Q: A loop cysteine lies in the site where this nanobody is modelled against its target, peptide-methionine (R)-S-oxide reductase.

The target sequence is MAGGGSVQKTEEEWRAVLSPEQFHILRDKGTEPKFSGEYDKFFEQGVFNCAGCGTPLYKSTTKFNSGCGWPAFYEGLPAAINRSPDPDGRRTEITCAACGGHLGHVFKGEGHKTPTDERHCVNSISIKFVSSQ

The starting nanobody, our first template, is EVQLVESGGGLVQPGGSLRLSCAASGFTFSDFTTSWVRQAPGKGLEWIGTILVGGTTAYNPSLKSLVTISRDNSKNTLYLQMNSLRAEDTATYYCAAARVVTSLGRTEAKSYWGQGTTVTVSS

Backbone model:
């Protein structure tokens, strides 16, 4: 396996453990509606884990308000987030390096006042927050 | 009384090897995805690798030649073997365990972290 490893479940096995909405987003690369997600305006302290497999993906300290209607992070845990161009070449998909679950897309160079000037635009349903408390 | 306790850290010379252990208690270890993550001084957390519940293991590709992750469910222990260590591998090494379960449209998560064990690679 190139990169950071990959998923071990068949799509049928994933369908058995994910809700239909989770399956649509994590496996079929769907996008939750703008401003609808649990974590869009959520800034509690802790770690966001992959909703498919549990791998830690984002620290809350990297979350910022991008104004775009989806949770935004300027940085994932290095190497935990894989990047891959979409087939049409327009956007860069981000996935969990451990299980391959679709997280969303990353955008660069938008001028945000953050350390990386990147925006990991992540579906809330692809991640699950656990408080550090 | 959930605990994850890392051990085996210490001072090691460049080129040396070290095996870290993470002993788990207070939860059903075999149901959890387990990961190693490290933090070098002044840096953010860096993912080393993850063993999924089914046993499949994924690695940070820049560290894959350096490390091997394994687990022994009968001993509730996660291991990190590190070889050919370099000064840049100096860090606090954390183990983490997480379980994310979706049932009837509800997703619940448990996530636990150890306090870390420090590895210093220096002459």
């Amino acid at each position: 396996m190139a990169g950071g490893g990959s998923v071990q479940k068949t799509e049928e096995e994933w369908r058995a453990v994910l809700s239909p909405e989770q399956f649509h987003i994590l496996r079929d690369k769907g996008t939750e509606p703008k401003f609808s997600g649990e974590y869009d305006k959520f800034f509690e302290q802790g770690v966001f884990n992959c909703a498919g497999c549990g791998t830690p993906l984002y620290k809350s300290t990297t979350k910022f308000n991008s104004g775009c209607g989806w949770p935004a992070f300027y940085e994932g845990l290095p190497a935990a987030i894989n990047r891959s161009p979409d087939p049409d070449g327009r956007r860069t998909e981000i996935t969990c390096a451990a299980c391959g679950g679709h997280l969303g897309h990353v955008f660069k160079g938008e001028g945000h006042k953050t350390p990386t000037d990147e925006r990991h635009c992540v579906n809330s349903i692809s991640i699950k927050f656990v408080s550090s408390q | 009384e959930v605990q994850l306790v890392e051990s085996g850290g210490g001072l090691v010379q460049p080129g040396g090897s070290l095996r870290l252990s993470c002993a788990a208690s207070g939860f059903t270890f075999s149901d959890f995805t387990t990961s190693w993550v490290r933090q070098a001084p002044g840096k953010g957390l860096e993912w080393i690798g993850t063993i999924l519940v089914g046993g499949t293991t994924a690695y940070n590709p820049s560290l894959k030649s350096l490390v091997t992750i394994s687990r022994d469910n009968s001993k509730n222990t996660l291991y990190l073997q590190m070889n050919s260590l370099r000064a840049e591998d100096t860090a606090t090494y954390y183990c983490a365990a997480a379980r994310v379960v979706t049932s009837l449209g509800r997703t619940e998560a448990k996530s636990y972290w150890g306090q870390g064990t420090t590895v210093t690679v220096s002459s």

How do they meet?

A: Every structure and outcome here is a computational prediction, with no assay behind it. That cysteine, target Cys53, touches binder Leu52 and forms a hydrogen bond through its backbone with binder Thr33. Nanobody framework residues cover the target around Pro56 and Pro78, while the CDR3 loop reaches target Gln22, Lys128 and Val130.

Q: What do Gly54→Asp, Thr102→Gly and Thr107→Gly do to the nanobody?

A: Computed binding goes down, so the template stays. Asp54 gains a salt bridge to target Lys9, but the threonines' hydrogen bonds to target Gln22 disappear, as does the backbone bond from position 107 to target Lys128. Those losses, with the added flexibility of glycine, may outweigh the new charge pair.

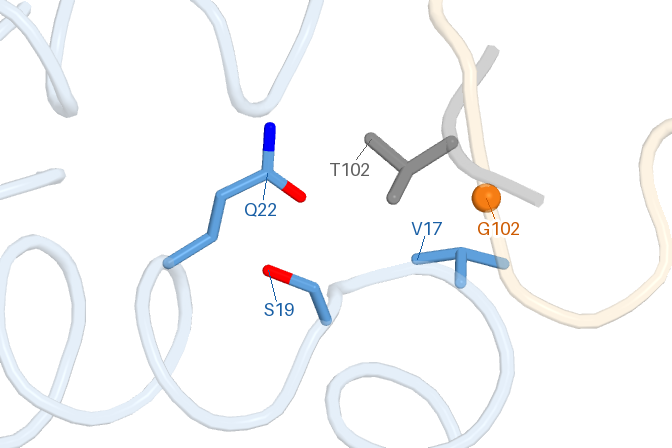
Thr102→Gly is shown with the old side chain gray, the new residue orange, and target Val17, Ser19 and Gln22 blue. Here and below, any dashes link polar atoms that lie close in one sampled model; the text goes by what most predictions agree on, which may be fewer bonds.

Q: What about Leu52→His, Val100→Phe, Thr107→Gln and Ser111→Trp?

A: This variant is strongly disfavored by the calculation. In the template, Val100 meets target Ala51 and Ser111 meets target Val130. Aromatic rings might crowd these spots, but the variant cannot be placed reliably, so its contacts are unknown.

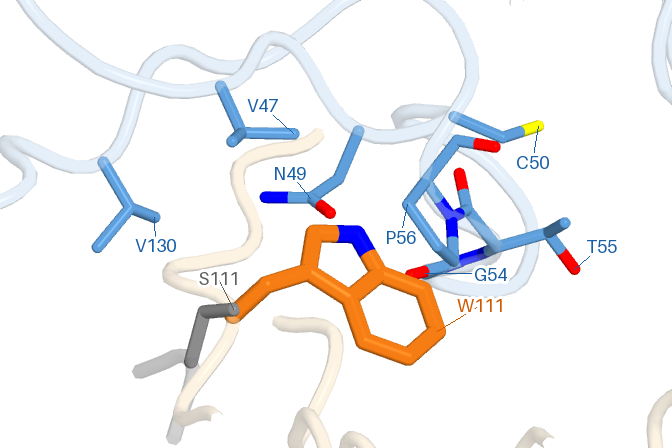
Ser111→Trp is overlaid on the template's pose near target Val47, Asn49, Pro56 and Val130.

Q: And Ser35→Gly, Leu52→Trp and Ser111→Arg?

A: The predicted effect is strongly negative. Ser35 originally grazes target Pro56, while Leu52 and Ser111 rest against target Cys53 and Val130. Larger replacements at those contacts may fit poorly, though no dependable arrangement emerges to show it.

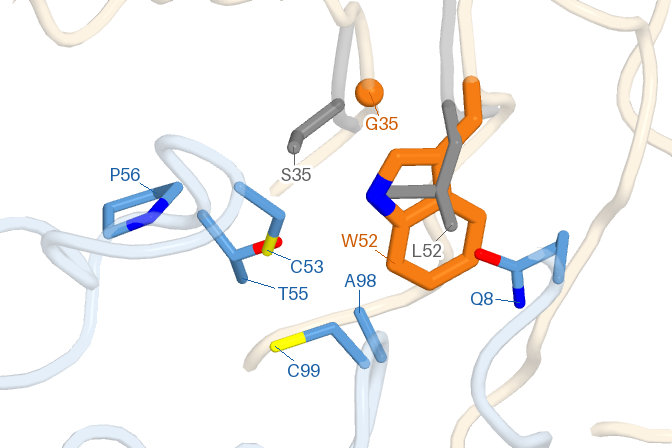
Leu52→Trp and Ser35→Gly are laid onto the template's pose beside target Cys53, Thr55 and Pro56.

Q: How do Thr50→Ser, Thr56→Asn, Tyr59→Gln and Val100→Tyr fare?

A: Computed binding falls sharply. Yet hydrogen bonds appear: Ser50 to target Thr55, Asn56 to the backbone of target Val7, and Tyr100 and Ser111 to target Asn49. Tyr100 also leans on target Lys128, which loses its backbone bond from binder Thr107 and its packing with binder Ala109. The ring may displace useful CDR3 contacts, but the contacts alone hardly explain so large a drop.

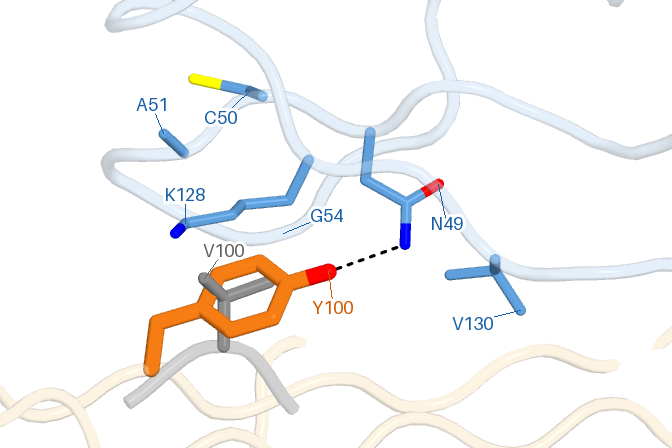
Val100→Tyr appears with target Asn49, Ala51, Gly54 and Lys128.

Q: What happens with Leu52→Asp, Tyr59→Ile, Gly105→Tyr and Ala109→Lys?

A: The set is predicted to be highly deleterious, and its binding geometry is uncertain. Ala109 lies against target Lys128 in the template, so a lysine there could be repelled. Asp52 would also put a charge where leucine covers target Cys53.

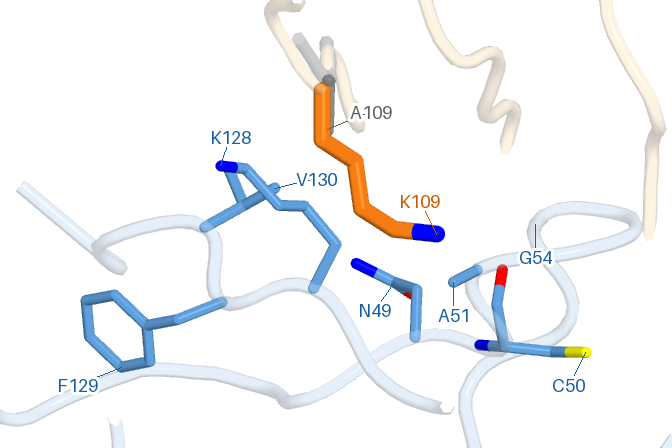
Ala109→Lys is superimposed on the template's pose near target Asn49, Lys128 and Val130.

Q: And Ala58→Val, Gly105→Leu and Thr107→Arg?

A: The calculation strongly disfavors them. Val58 keeps the contact with target Ala98, and Leu105 finds no lasting partner. Arg107 only brushes target Gln22, giving up the hydrogen bonds to that residue and target Lys128. Binder Trp47 also loses its backbone bond to target Pro78, suggesting a disturbance that reaches the framework.

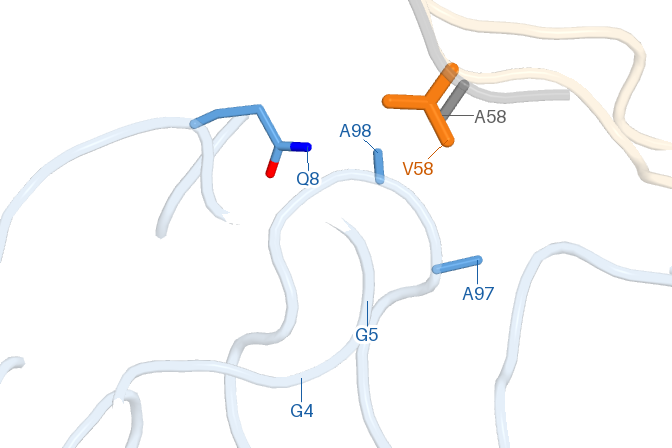
Ala58→Val is drawn with target Gln8, Ala97 and Ala98.

Q: What of Ala58→Asn, Tyr59→Ser and Ser111→Thr?

A: Computed binding goes far down. The template's small Ala58 and Ser111 sit against target Ala98 and Val130, where room may be limited. Without a trustworthy model of the new complex, the cause stays open.

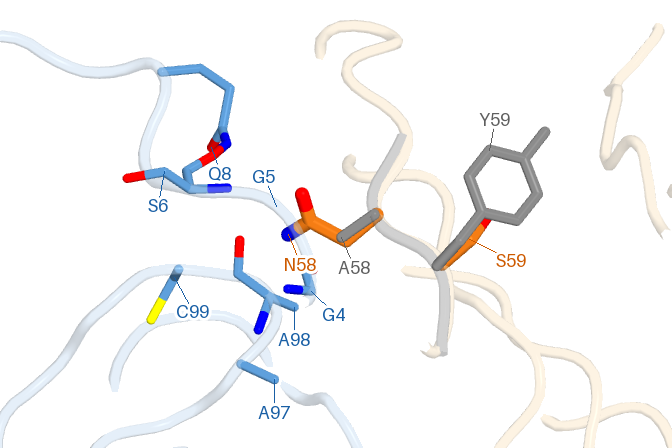
Ala58→Asn and Tyr59→Ser are overlaid on the template's pose near target Gly5, Gln8 and Ala98.

Q: What comes of Thr33→Ser, Leu52→Gln, Thr57→Tyr and Gly105→Ser?

A: Computed binding goes up, and this variant becomes the template. Ser33 and Gln52 preserve the contacts with target Cys53, while Ser105 has no stable partner. Tyr57 reaches target Gly4, whereas threonine made no steady contact.

The nanobody shifts, bringing its Thr56 against target Val7 and moving its Val100 from target Ala51 to Cys53. Binder Val37 leaves target Leu77, and binder Thr107 loses its backbone bond to target Lys128. Engaging the target's N-terminal stretch may repay those losses, though no substitution can take sole credit.

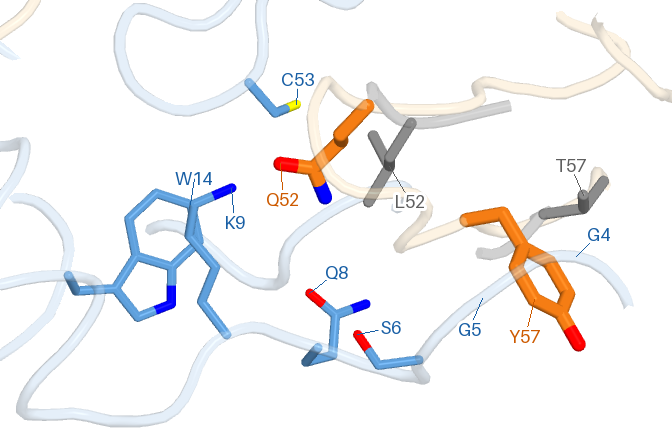
Leu52→Gln and Thr57→Tyr appear with target Gly4, Gln8, Lys9 and Cys53.

Q: On that template, what do Ser33→Gly, Thr56→Ile, Tyr57→Phe and Ala96→Gly do?

A: Their predicted effect is strongly negative. The substitutions strip hydroxyls from residues facing target Cys53, Val7 and Gly4. Losing Ser33's hydrogen bond could matter, but the variant has no reliable placement to confirm that.

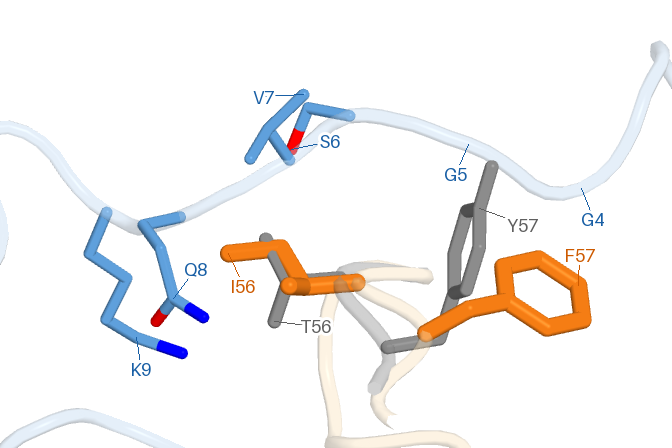
Tyr57→Phe and Thr56→Ile are laid onto the template's pose along target Gly4 through Lys9.

Q: How about Gly54→Asp, Thr56→Ser and Thr102→Gly?

A: This combination is predicted to be beneficial and is carried forward as the template. Asp54 forms a salt bridge with target Lys9, despite the like charge of target Glu13 nearby. Ser56 keeps contact with target Gln8 but releases Val7, and Gly102 eases away from target Val17.

Elsewhere, binder Val100 moves from target Cys53 to Lys128, binder Leu104 bonds to that lysine through its backbone, and binder Arg106 meets target Phe42. Asp54 and Gly102 also occur in the disfavored variant with Thr107→Gly, which casts suspicion on that substitution, although the template and position 56 differ too.

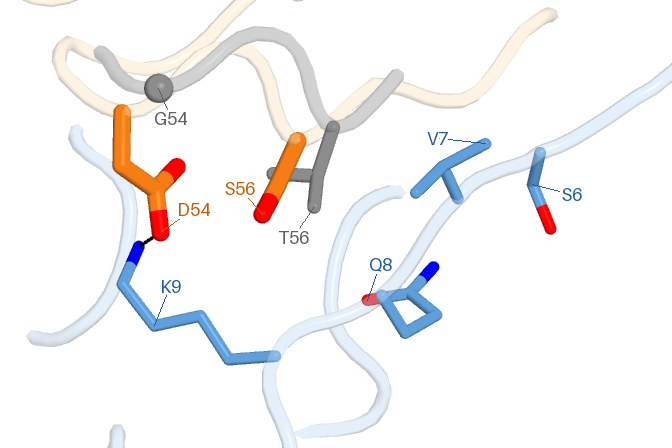
Thr56→Ser and Gly54→Asp are shown beside target Ser6, Val7, Gln8 and Lys9.

Q: What follows from Ser35→Asn, Ala58→Met and Tyr59→Phe?

A: Computed binding drops steeply. Ser35 and Tyr59 only skim the target in the template, whereas Ala58 nestles against target Ala98. Methionine may be too long there, but the new contacts are unresolved.

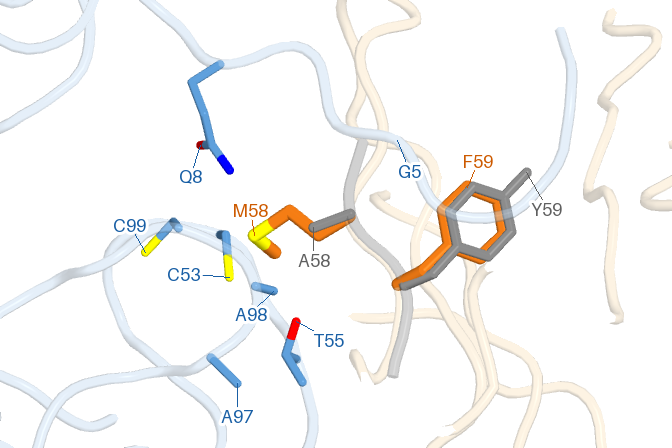
Ala58→Met and Tyr59→Phe are superimposed on the template's pose near target Gly5, Thr55 and Ala98.

Q: And Asp54→Gly, Tyr57→Thr, Val101→Gly and Ser111→Phe?

A: They are heavily disfavored by the calculation, which yields no convincing complex. In this template, Tyr57 lies along target Gly5, Ser6 and Val7, bonding backbone to backbone with the valine. Threonine would cover less of that stretch, and the glycines remove side chains that meet target Lys9 and Val17.

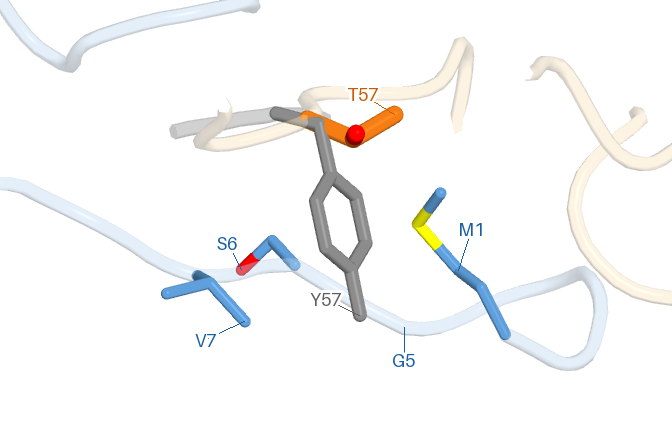
Tyr57→Thr is overlaid on the template's pose with target Met1, Gly5, Ser6 and Val7.

Q: What about Ser35→Arg, Asp54→Gly and Ser103→Ala?

A: The predicted effect is large and negative. Glycine cannot keep the salt bridge to target Lys9, and arginine may not fit where Ser35 lightly contacts target Thr55 and Pro56. Both explanations are tentative, since the variant's position is uncertain.

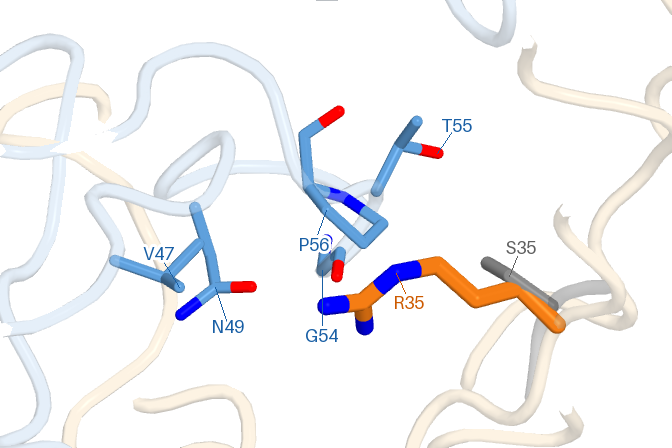
Ser35→Arg is laid onto the template's pose near target Val47, Thr55 and Pro56.

Q: How do Thr50→Asn, Tyr57→Asp, Leu104→Asp and Ser111→Val compare with the template?

A: Computed binding is much lower, with no settled geometry. The substitutions put at risk Thr50's hydrogen bond to target Thr55 and Tyr57's packing along the target's N-terminus. Leu104 bonds to target Lys128 through its backbone, so any harm there may be indirect.

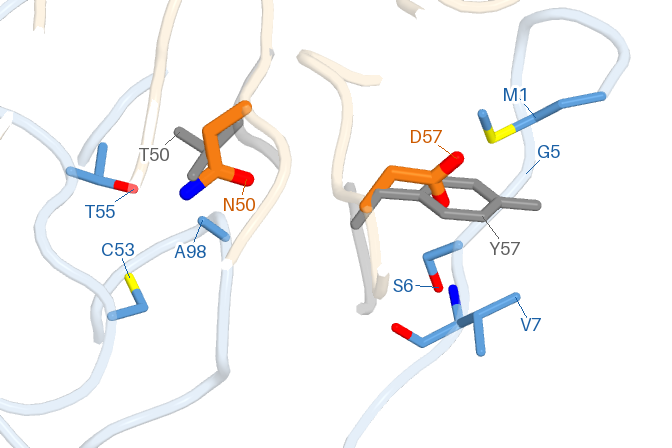
Tyr57→Asp and Thr50→Asn are superimposed on the template's pose beside target Val7, Cys53 and Thr55.

Q: And Ser56→Glu, Tyr57→Ala, Ala58→Ile and Ser111→Lys?

A: This variant is predicted to be severely deleterious. It removes the tyrosine ring and enlarges small residues facing target Gln8, Ala98 and Val130. Lost packing and crowding are both plausible, but no reliable structure distinguishes them.

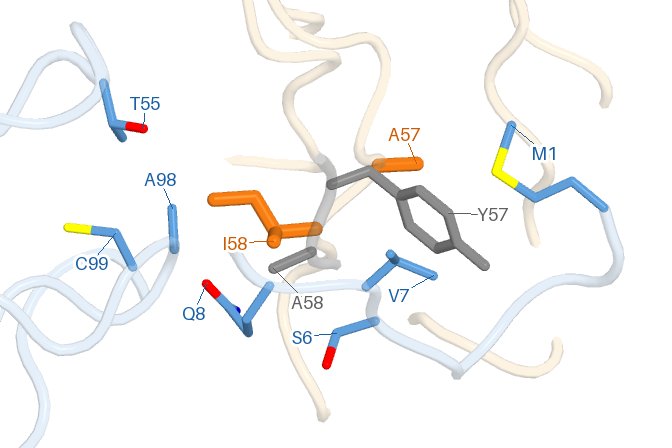
Tyr57→Ala and Ala58→Ile are overlaid on the template's pose near target Ser6, Val7 and Ala98.

Q: What do Asp54→Gly, Ser56→Asp, Ala98→Val and Leu104→Glu do?

A: Computed binding goes down by a wide margin. The charge facing target Lys9 is removed, and valine adds bulk where the binder's Ala98 meets the target's Gly54. Either could contribute, though how this variant would sit is unclear.

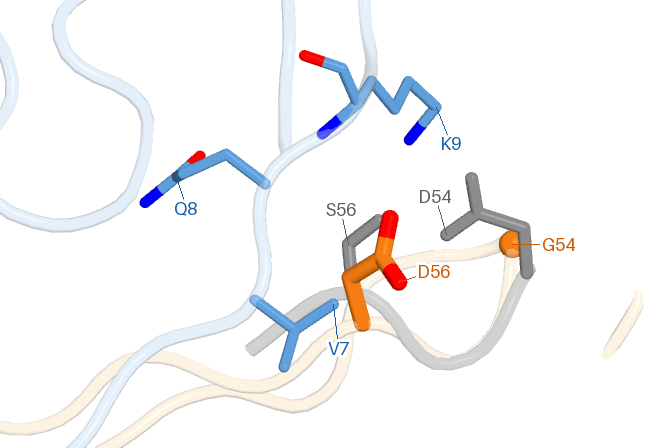
Ser56→Asp and Asp54→Gly are laid onto the template's pose beside target Val7, Gln8 and Lys9.

Q: Which design comes out best overall?

A: The template carrying Thr33→Ser, Leu52→Gln, Gly54→Asp, Thr56→Ser, Thr57→Tyr, Thr102→Gly and Gly105→Ser does. Its computed binding is far better than the starting nanobody's, and its interface is predicted with confidence.

Its sequence is EVQLVESGGGLVQPGGSLRLSCAASGFTFSDFSTSWVRQAPGKGLEWIGTIQVDGSYAYNPSLKSLVTISRDNSKNTLYLQMNSLRAEDTATYYCAAARVVGSLSRTEAKSYWGQGTTVTVSS

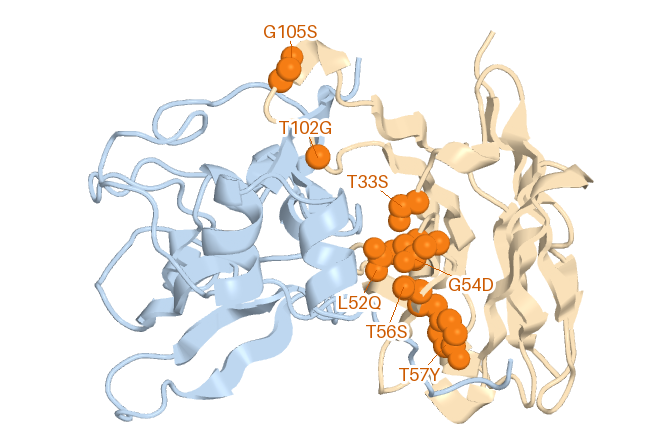
The whole final complex shows the target in pale blue and the binder in pale orange, with side chains that differ from the start as orange spheres.

Q: What does this target want from a binder?

A: The predictions favor a hydrophobic framework face, with Leu45 and Trp47 around target Leu77 to Ala80, and Trp113 on target Val47 and Pro56, though no variant alters these positions. Beside it they favor polar side chains: Ser33 bonding to the backbone of target Cys53, Thr50 to target Thr55 and Gln52 to target Lys9.

Along the target's N-terminal stretch, the favored CDR2 offers acidic Asp54 to Lys9, small Ser56 to Gln8, and aromatic Tyr57 to Gly5 through Val7. In CDR3, Val100, Ala109 and the Leu104 backbone surround target Lys128, while Arg106 pairs with target Glu38.

The calculation disfavors every variant that enlarges binder Ala58 or Ser111, replaces Ser35, Tyr59 or Thr107, or removes Asp54 or Tyr57 once present. Each of those changes comes with others, so the individual blame is uncertain. Taken together, the predictions favor keeping the CDR2 charge and ring while leaving the close-fitting positions small.